# Shaping a nanobody against the sulfurtransferase TusA

The target was the sulfurtransferase TusA: MGDATDIKPDSILDVKGLCCPMPVVKAKKAIDGLEQGQIMEIIGTDAGSKGDIPAWAKRAGHEFIGSTEENGGEVFHFFVKKG

The starting nanobody was: EVQLVESGGGLVQPGGSLRLSCAASGRTDSILFTAWYRQAPGKGRELVAGIGESGSIYYADSVKGRFTISRDNAKNTLYLQMNSLRPEDTAVYYCAALAFEDDDDSGSPSDLRFYWGQGTLVTVSS

Predicted structure:
Amino acid sequence: MGDATDIKPDSILDVKGLCCPMPVVKAKKAIDGLEQGQIMEIIGTDAGSKGDIPAWAKRAGHEFIGSTEENGGEVFHFFVKKG
Amino acid sequence: EVQLVESGGGLVQPGGSLRLSCAASGRTDSILFTAWYRQAPGKGRELVAGIGESGSIYYADSVKGRFTISRDNAKNTLYLQMNSLRPEDTAVYYCAALAFEDDDDSGSPSDLRFYWGQGTLVTVSS
């Protein structure tokens, strides 16, 4: 019974406590180490990343798969597939 | 590529105000993040305030309530309004942009690059 919420990432990047632009900067550095098609989970606390991560992924040629929130919207999980 | 030119620095007394401007030109549509950094003598460059692509705004704790970052997209200009200035605000202030760098290859690479202005000196002294 896997559903869309059962995404299993190949890499996890923890950027909690960092504010823009650092989540994007670190995400770019980390995804450069992945192979095409691999999935990176990005975990952060910066609300601006809700717009910045998808925008970066699209413009960089990656696929933004989706995101989830926890702790009442304090922590965000973004999933990006290396393009 | 992106070019950034700062202006508005100068000498001001403690408690005074200054407004910095940063005019951007070139591939300004490639910018994801714009910011003001500052560097005091003998110290590293630190982020003062920034605006992300989504319009989110960040301020360093040391300037919250005193500095206001804004931008005028029609003029491709970033501003920093600095009020209630203190001697510890003395530094060279740099405009910075994080932007995509396209090359000529059709592969459309996704590199991000920081672009920097030359800096504008702010001195707060009685």

Nothing was measured at the bench; all structures and effects on binding were computed predictions.

## CDR2 and its neighboring loops

The first mutant changed E to D at position 53 of the binder (numbered sequentially along the chain). In CDR2, E53 had formed a salt bridge with target R59 and a backbone hydrogen bond with target D52. Against the starting design, this mutant was predicted to win on binding, and it became the running best. D53 kept the salt bridge but lost the backbone bond, while binder I31 gained a backbone hydrogen bond to target R59 and binder S56 a hydrogen bond to target D52. The shorter acid may have drawn both loops closer.

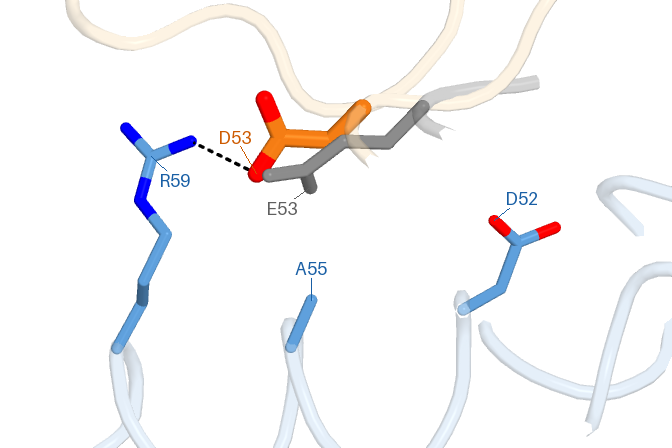
E to D at position 53, with the old side chain gray, the new one orange, and target D52, A55 and R59 blue. Each close-up shows one of several predicted models, with close polar atoms joined by dashes; the text follows the consensus of the predictions, so the two can differ.

The next mutant combined D to Y at position 29, S to N at position 54 and L to I at position 112. D29 had made a backbone hydrogen bond to target R59, S54 had touched target G51 and hydrogen-bonded to D52, and L112 had rested against target K28. Had these been adopted, the target would have been held far more weakly, by prediction. No reliable bound arrangement emerged, leaving the cause unclear.

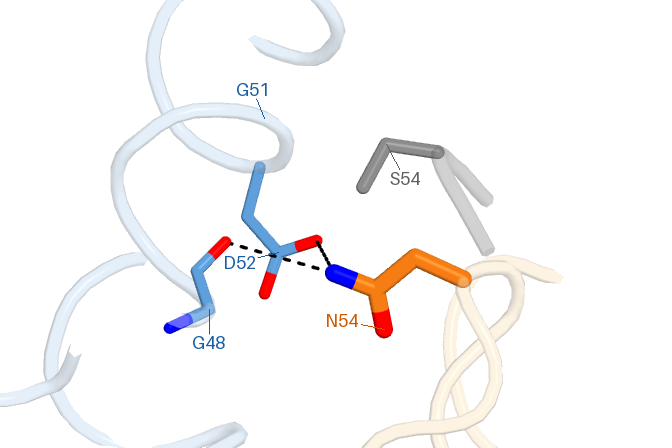
S to N at position 54, beside target G48, G51 and D52.

Another mutant carried D to E at position 53, I to T at position 57 and F to Y at position 114. D53 had paired with target R59, I57 had no steady partner, and F114 had touched target P21. In the model, this looked like a step backward. Its placement was uncertain, though undoing the earlier gain at position 53 plausibly contributed.

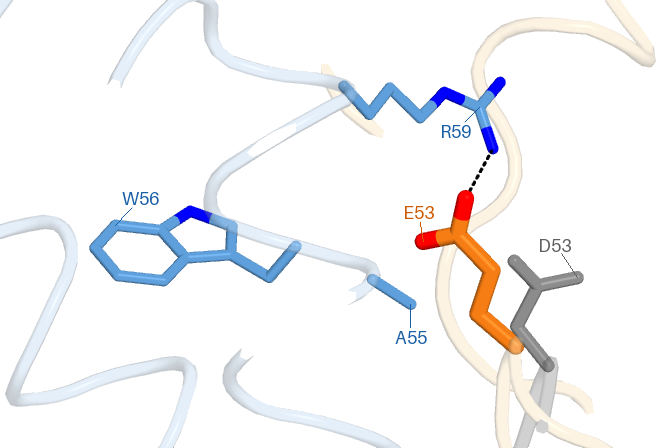
D to E at position 53, near target A55, W56 and R59.

## Around target P21 and K28

The mutations F to W at position 33, L to M at position 98 and F to Y at position 114 came together. All the old side chains had touched target P21, with F33 also reaching target C20 and L98 target V25. Against the running best, the mutant was predicted to lose heavily. Its contacts could not be trusted, but larger rings and a more flexible chain may have fitted poorly around the rigid proline.

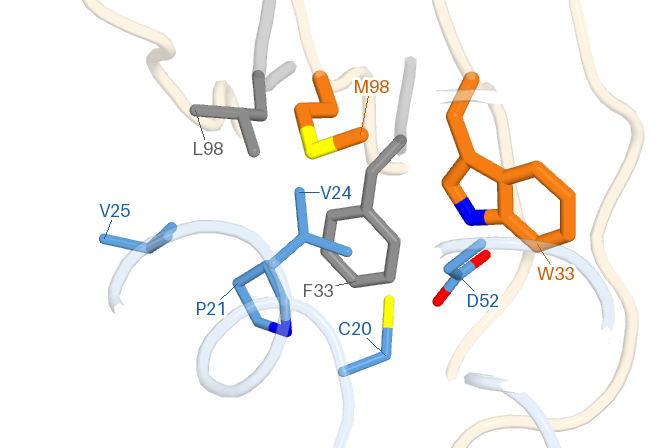
L to M at position 98 and F to W at position 33, with target C20, P21, V24 and V25.

In CDR3, D to S at position 111 replaced an acid that had formed a salt bridge with target K28 while sitting near the like charge of target D32. Had it been adopted, the expected hold on the target would have been weaker. S111 only grazed the lysine, and binder S110 lost contact with target A60. The salt bridge was apparently worth more than any relief from repulsion.

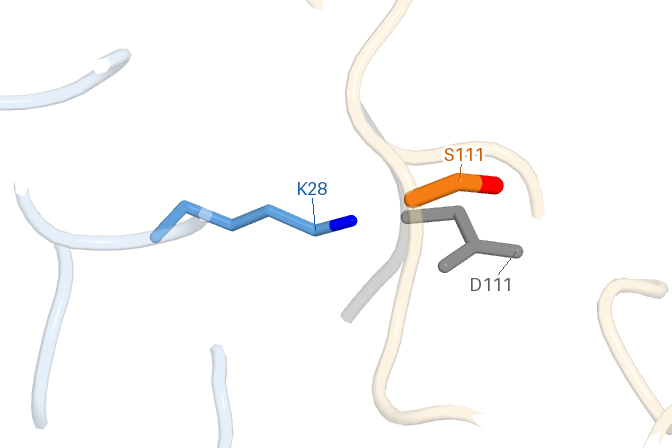
D to S at position 111, beside target K28.

The following mutant joined D to E at position 53, Y to I at position 58 and S to H at position 110. The old residues had met target R59, C19 and A60, respectively. This combination looked like a predicted setback. With no dependable structure, the return to glutamate could not be separated from the lost tyrosine ring or the added histidine.

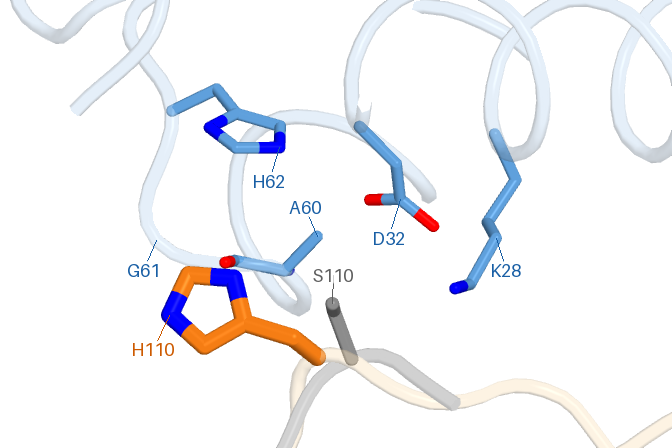
S to H at position 110, near target K28, D32 and A60.

## CDR1, CDR3 and the helix bearing target R59

A single mutation, L to D at position 32, replaced a CDR1 side chain that had lain against target R59. Compared with the running best, it lost by a wide margin in predicted binding. The model found no convincing way to seat it. An acid beside an arginine can seem attractive, but this position probably needed nonpolar contact, and shielding a charge from water is costly.

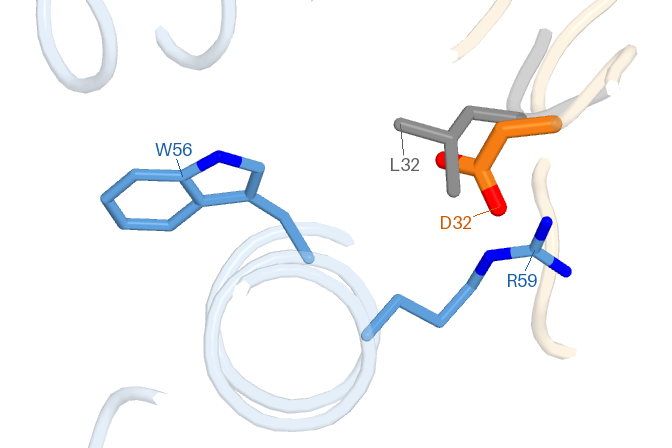
L to D at binder position 32, beside target W56 and R59.

Next came S to Q at position 30 with F to Y at position 114. S30 had only brushed target R59, while F114 had leaned on target P21. With these adopted, the target was expected to be held more weakly. No clear geometry explained why. Every mutant containing Y114 had fared worse, but that mutation was never tried alone.

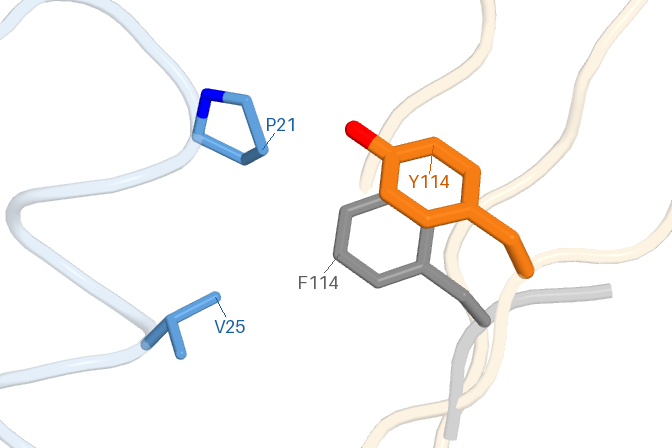
F to Y at position 114, near target P21 and V25.

Another mutant combined D to G at position 53, F to H at position 100 and S to T at position 110. D53 had paired with target R59, F100 had covered target R59 and A60, and S110 had touched that same alanine. Frankly, the prediction looked like a long step backward. The bound arrangement was unresolved, although glycine could not have kept the salt bridge, and histidine offered a more polar packing surface.

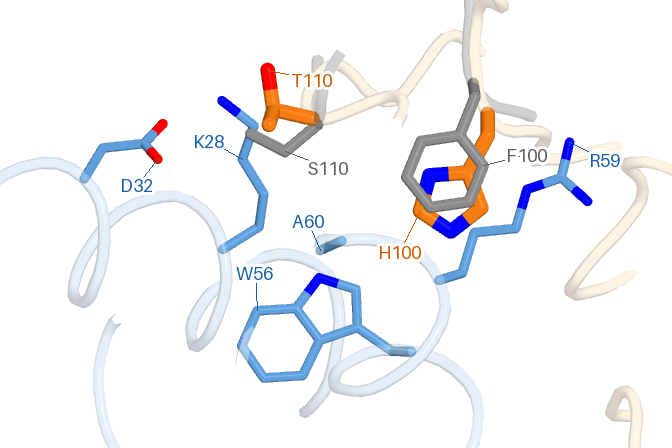
F to H at position 100 and S to T at position 110, with target K28, W56, R59 and A60.

The mutations S to D at position 30 and L to E at position 98 were then paired. S30 had lightly touched target R59, and L98 had nestled against target P21 and V25. Against the running best, the pair was predicted to lose badly. No trustworthy complex emerged; placing a charge on the nonpolar patch at target P21 was a plausible cause.

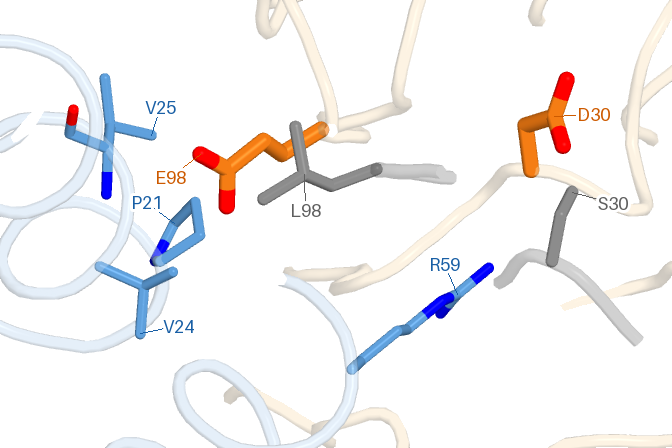
L to E at position 98 and S to D at position 30, with target P21, V24, V25 and R59.

The next mutant carried L to I at position 32, F to L at position 100 and D to E at position 111. L32 had touched target R59, F100 target R59 and A60, and D111 had bridged to target K28 close to target D32. With these adopted, the target was predicted to be held more tightly, and the mutant became the running best.

I32 and L100 kept their predecessors' partners, while E111 kept the salt bridge without the nearby like charge. Binder D53 gained contact with target A55, and binder S54 engaged target D52 more fully, although binder I31, L98 and S110 lost their contacts with target R59, V25 and A60, respectively. The longer acid may have eased repulsion, but no mutation here was isolated.

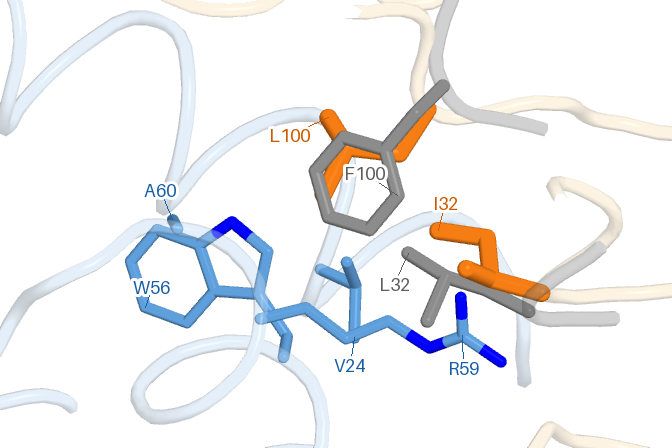
F to L at position 100 and L to I at position 32, with target V24, W56, R59 and A60.

Within CDR3, D to T at position 103 accompanied S to L at position 110. D103 had no lasting contact, and S110 by now made a backbone hydrogen bond to target K28. In the model, this looked like an improvement, and both mutations entered the running best. L110 kept the bond and reached target A60, which binder L100 released, while T103 stayed unengaged. Leucine's nonpolar reach was a likely reason, though removing the charge at position 103 could also have mattered.

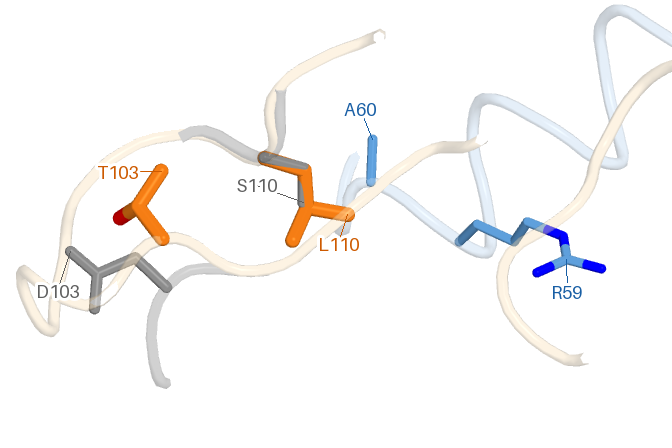
S to L at position 110 and D to T at position 103, with target R59 and A60.

In CDR1, D to S at position 29 altered a residue linked to target R59 by a backbone hydrogen bond. Against the running best, it was predicted to tie, and it was not kept. S29 made the same bond, suggesting that this contact did not need the acid.

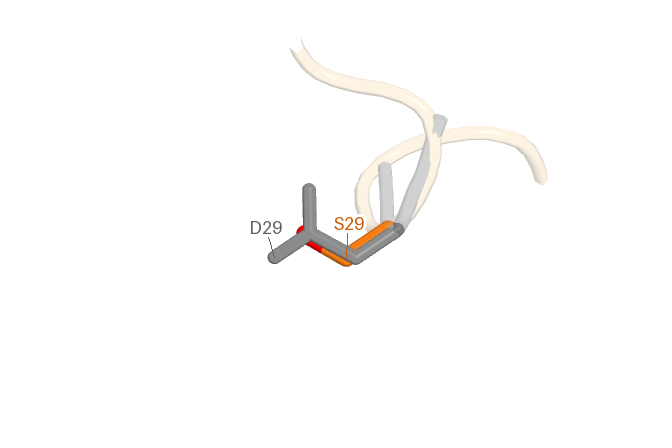
Close-up of D to S at binder position 29.

## Across the target's helices and loop

One mutant paired S to G at position 54 with E to S at position 111. S54 had sat against target G51 and D52, hydrogen-bonding to the latter, and E111 had bridged to target K28. Had the pair been adopted, the computed hold would have been far weaker. G54 retained only a backbone bond to target D52, and S111 scarcely reached the lysine. Binder D53 also lost its backbone bond to target D52, and binder L100 left target R59. Removing polar anchors in both loops probably loosened the interface.

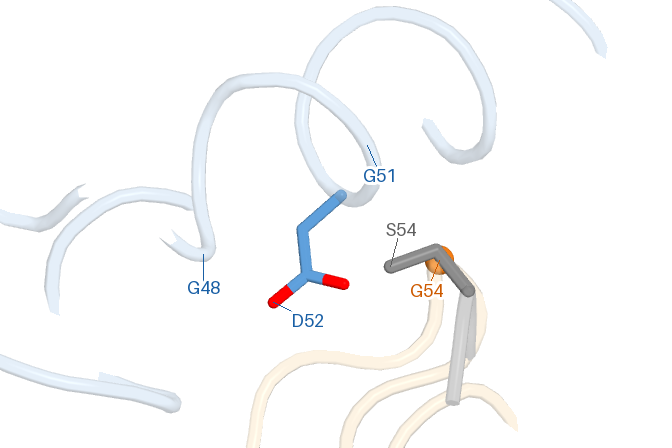
S to G at position 54, beside target G48, G51 and D52.

Then came I to W at position 32, F to Y at position 33 and L to S at position 110. I32 had contacted target R59, F33 target C20 and P21, and L110 target K28 and A60. This looked like a major predicted setback. The binder could not be placed with confidence, so crowding in CDR1 and the loss of leucine's packing remained guesses.

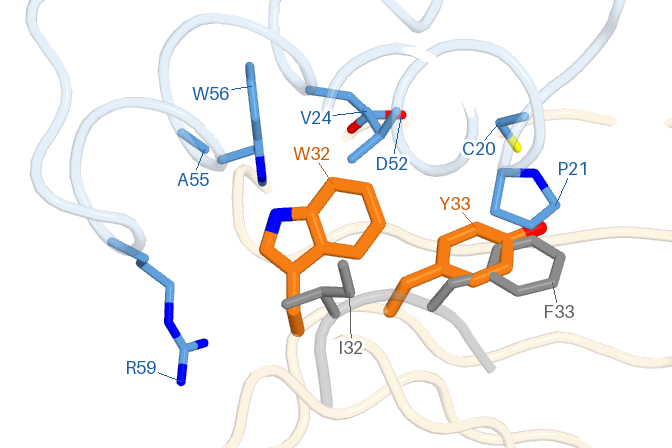
I to W at position 32 and F to Y at position 33, with target C20, P21, W56 and R59.

Another mutant combined D to S at position 53, L to T at position 100 and L to G at position 110. D53 had engaged target D52, A55 and R59, L100 had touched target R59, and L110 had met target K28 and A60. Against the running best, it lost heavily in computed binding. Its contacts were unresolved, but giving up both a charge and nonpolar surface probably left too little grip.

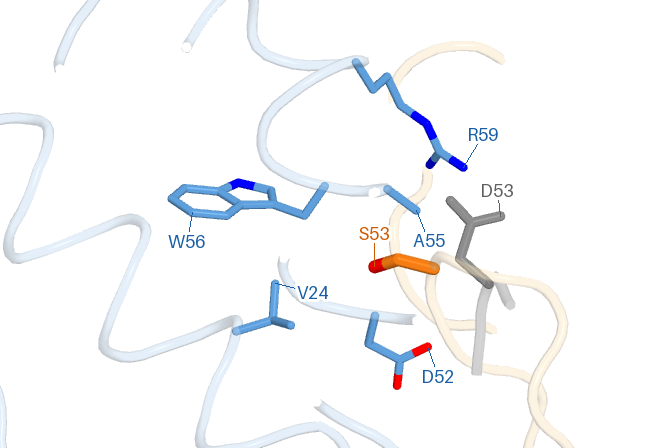
D to S at position 53, near target D52, A55, W56 and R59.

In CDR3, D to P at position 102 came with L to F at position 110. D102 had no stable partner, whereas L110 had touched target A60 and made a backbone bond to target K28. Had these been adopted, the target would have been held about as tightly, by prediction, so the running best stood. F110 preserved both interactions, P102 remained unengaged, and binder L100 regained target A60. Position 110 seemed to accept either nonpolar side chain.

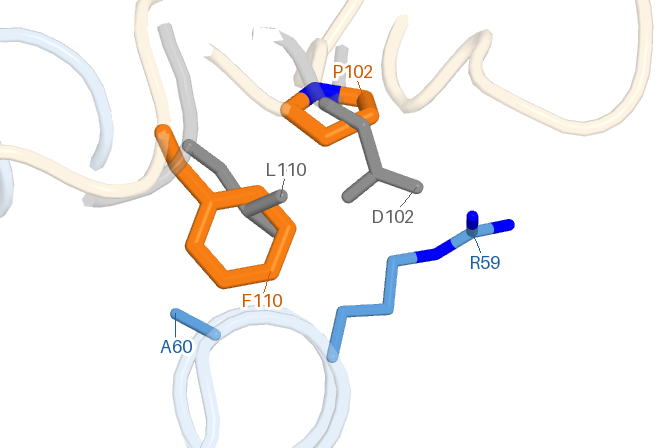
L to F at position 110 and D to P at position 102, with target R59 and A60.

The next mutant carried F to N at position 33, D to E at position 53 and F to W at position 114. F33 had covered target C20 and P21, D53 had engaged target D52, A55 and R59, and F114 now only skimmed target P21. Honestly, the modelled result looked like a large step backward. N33 lost target C20, and E53 lost the backbone bond to target D52. These losses apparently outweighed W114 settling against target P21 and binder L100 regaining target A60.

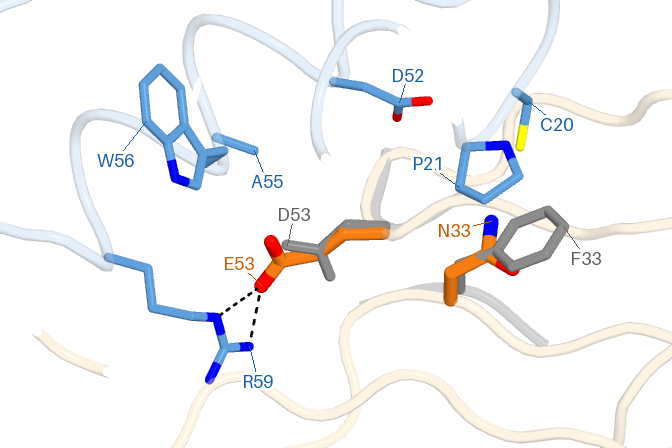
D to E at position 53 and F to N at position 33, with target C20, P21, D52, A55 and R59.

A further mutant joined S to R at position 54, S to G at position 56 and L to F at position 100. Both serines had hydrogen-bonded to target D52, with S54 against target G51 and S56 against target G48, while L100 had touched target R59. Against the running best, it was predicted to lose by a wide margin, and no credible arrangement emerged. Because earlier designs had accommodated F100, suspicion fell on the lost hydroxyls and on arginine's bulk so close to the target's helix.

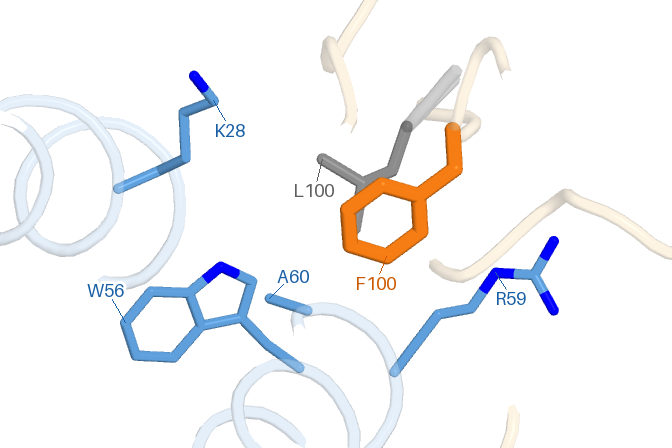
L to F at position 100, near target K28, W56, R59 and A60.

## The whole interface

The best design overall was: EVQLVESGGGLVQPGGSLRLSCAASGRTDSIIFTAWYRQAPGKGRELVAGIGDSGSIYYADSVKGRFTISRDNAKNTLYLQMNSLRPEDTAVYYCAALALEDTDDSGSPLELRFYWGQGTLVTVSS

It carried L to I at position 32, E to D at position 53, F to L at position 100, D to T at position 103, S to L at position 110 and D to E at position 111. Its predicted binding was far better than that of the starting design, and its interface was modelled with moderate confidence.

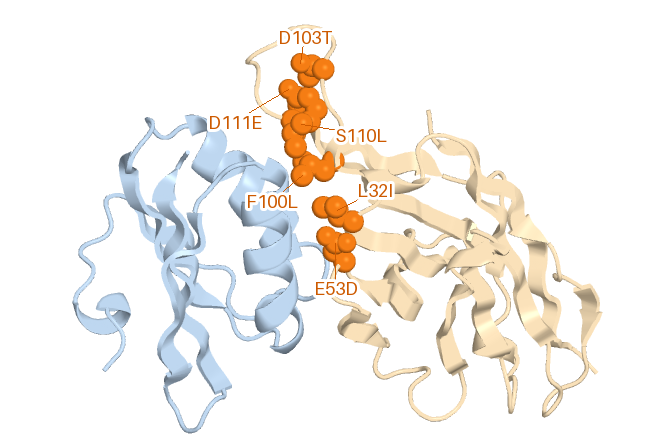
The final complex, with the target pale blue, the binder pale orange and the side chains that differ from the start as orange spheres.

The predictions favored a binder that met target R59 with a short acid at position 53, target K28 with an acid at position 111, and target D52 with small hydroxyl side chains at positions 54 and 56. Single mutations supported both acids, whereas the case for the serines rested on combined mutants.

Around those polar anchors, the predictions favored nonpolar packing: binder I32 and L100 against target R59, leucine or phenylalanine at position 110 against target A60, and binder F33, Y58 and L98 over the target loop from C19 to P21. They argued against aspartate at binder position 32, lengthening the acid at 53 and removing the acid at 111. Less directly, they also disfavored a charge at position 98 and any of the tried replacements for binder F33 or S54.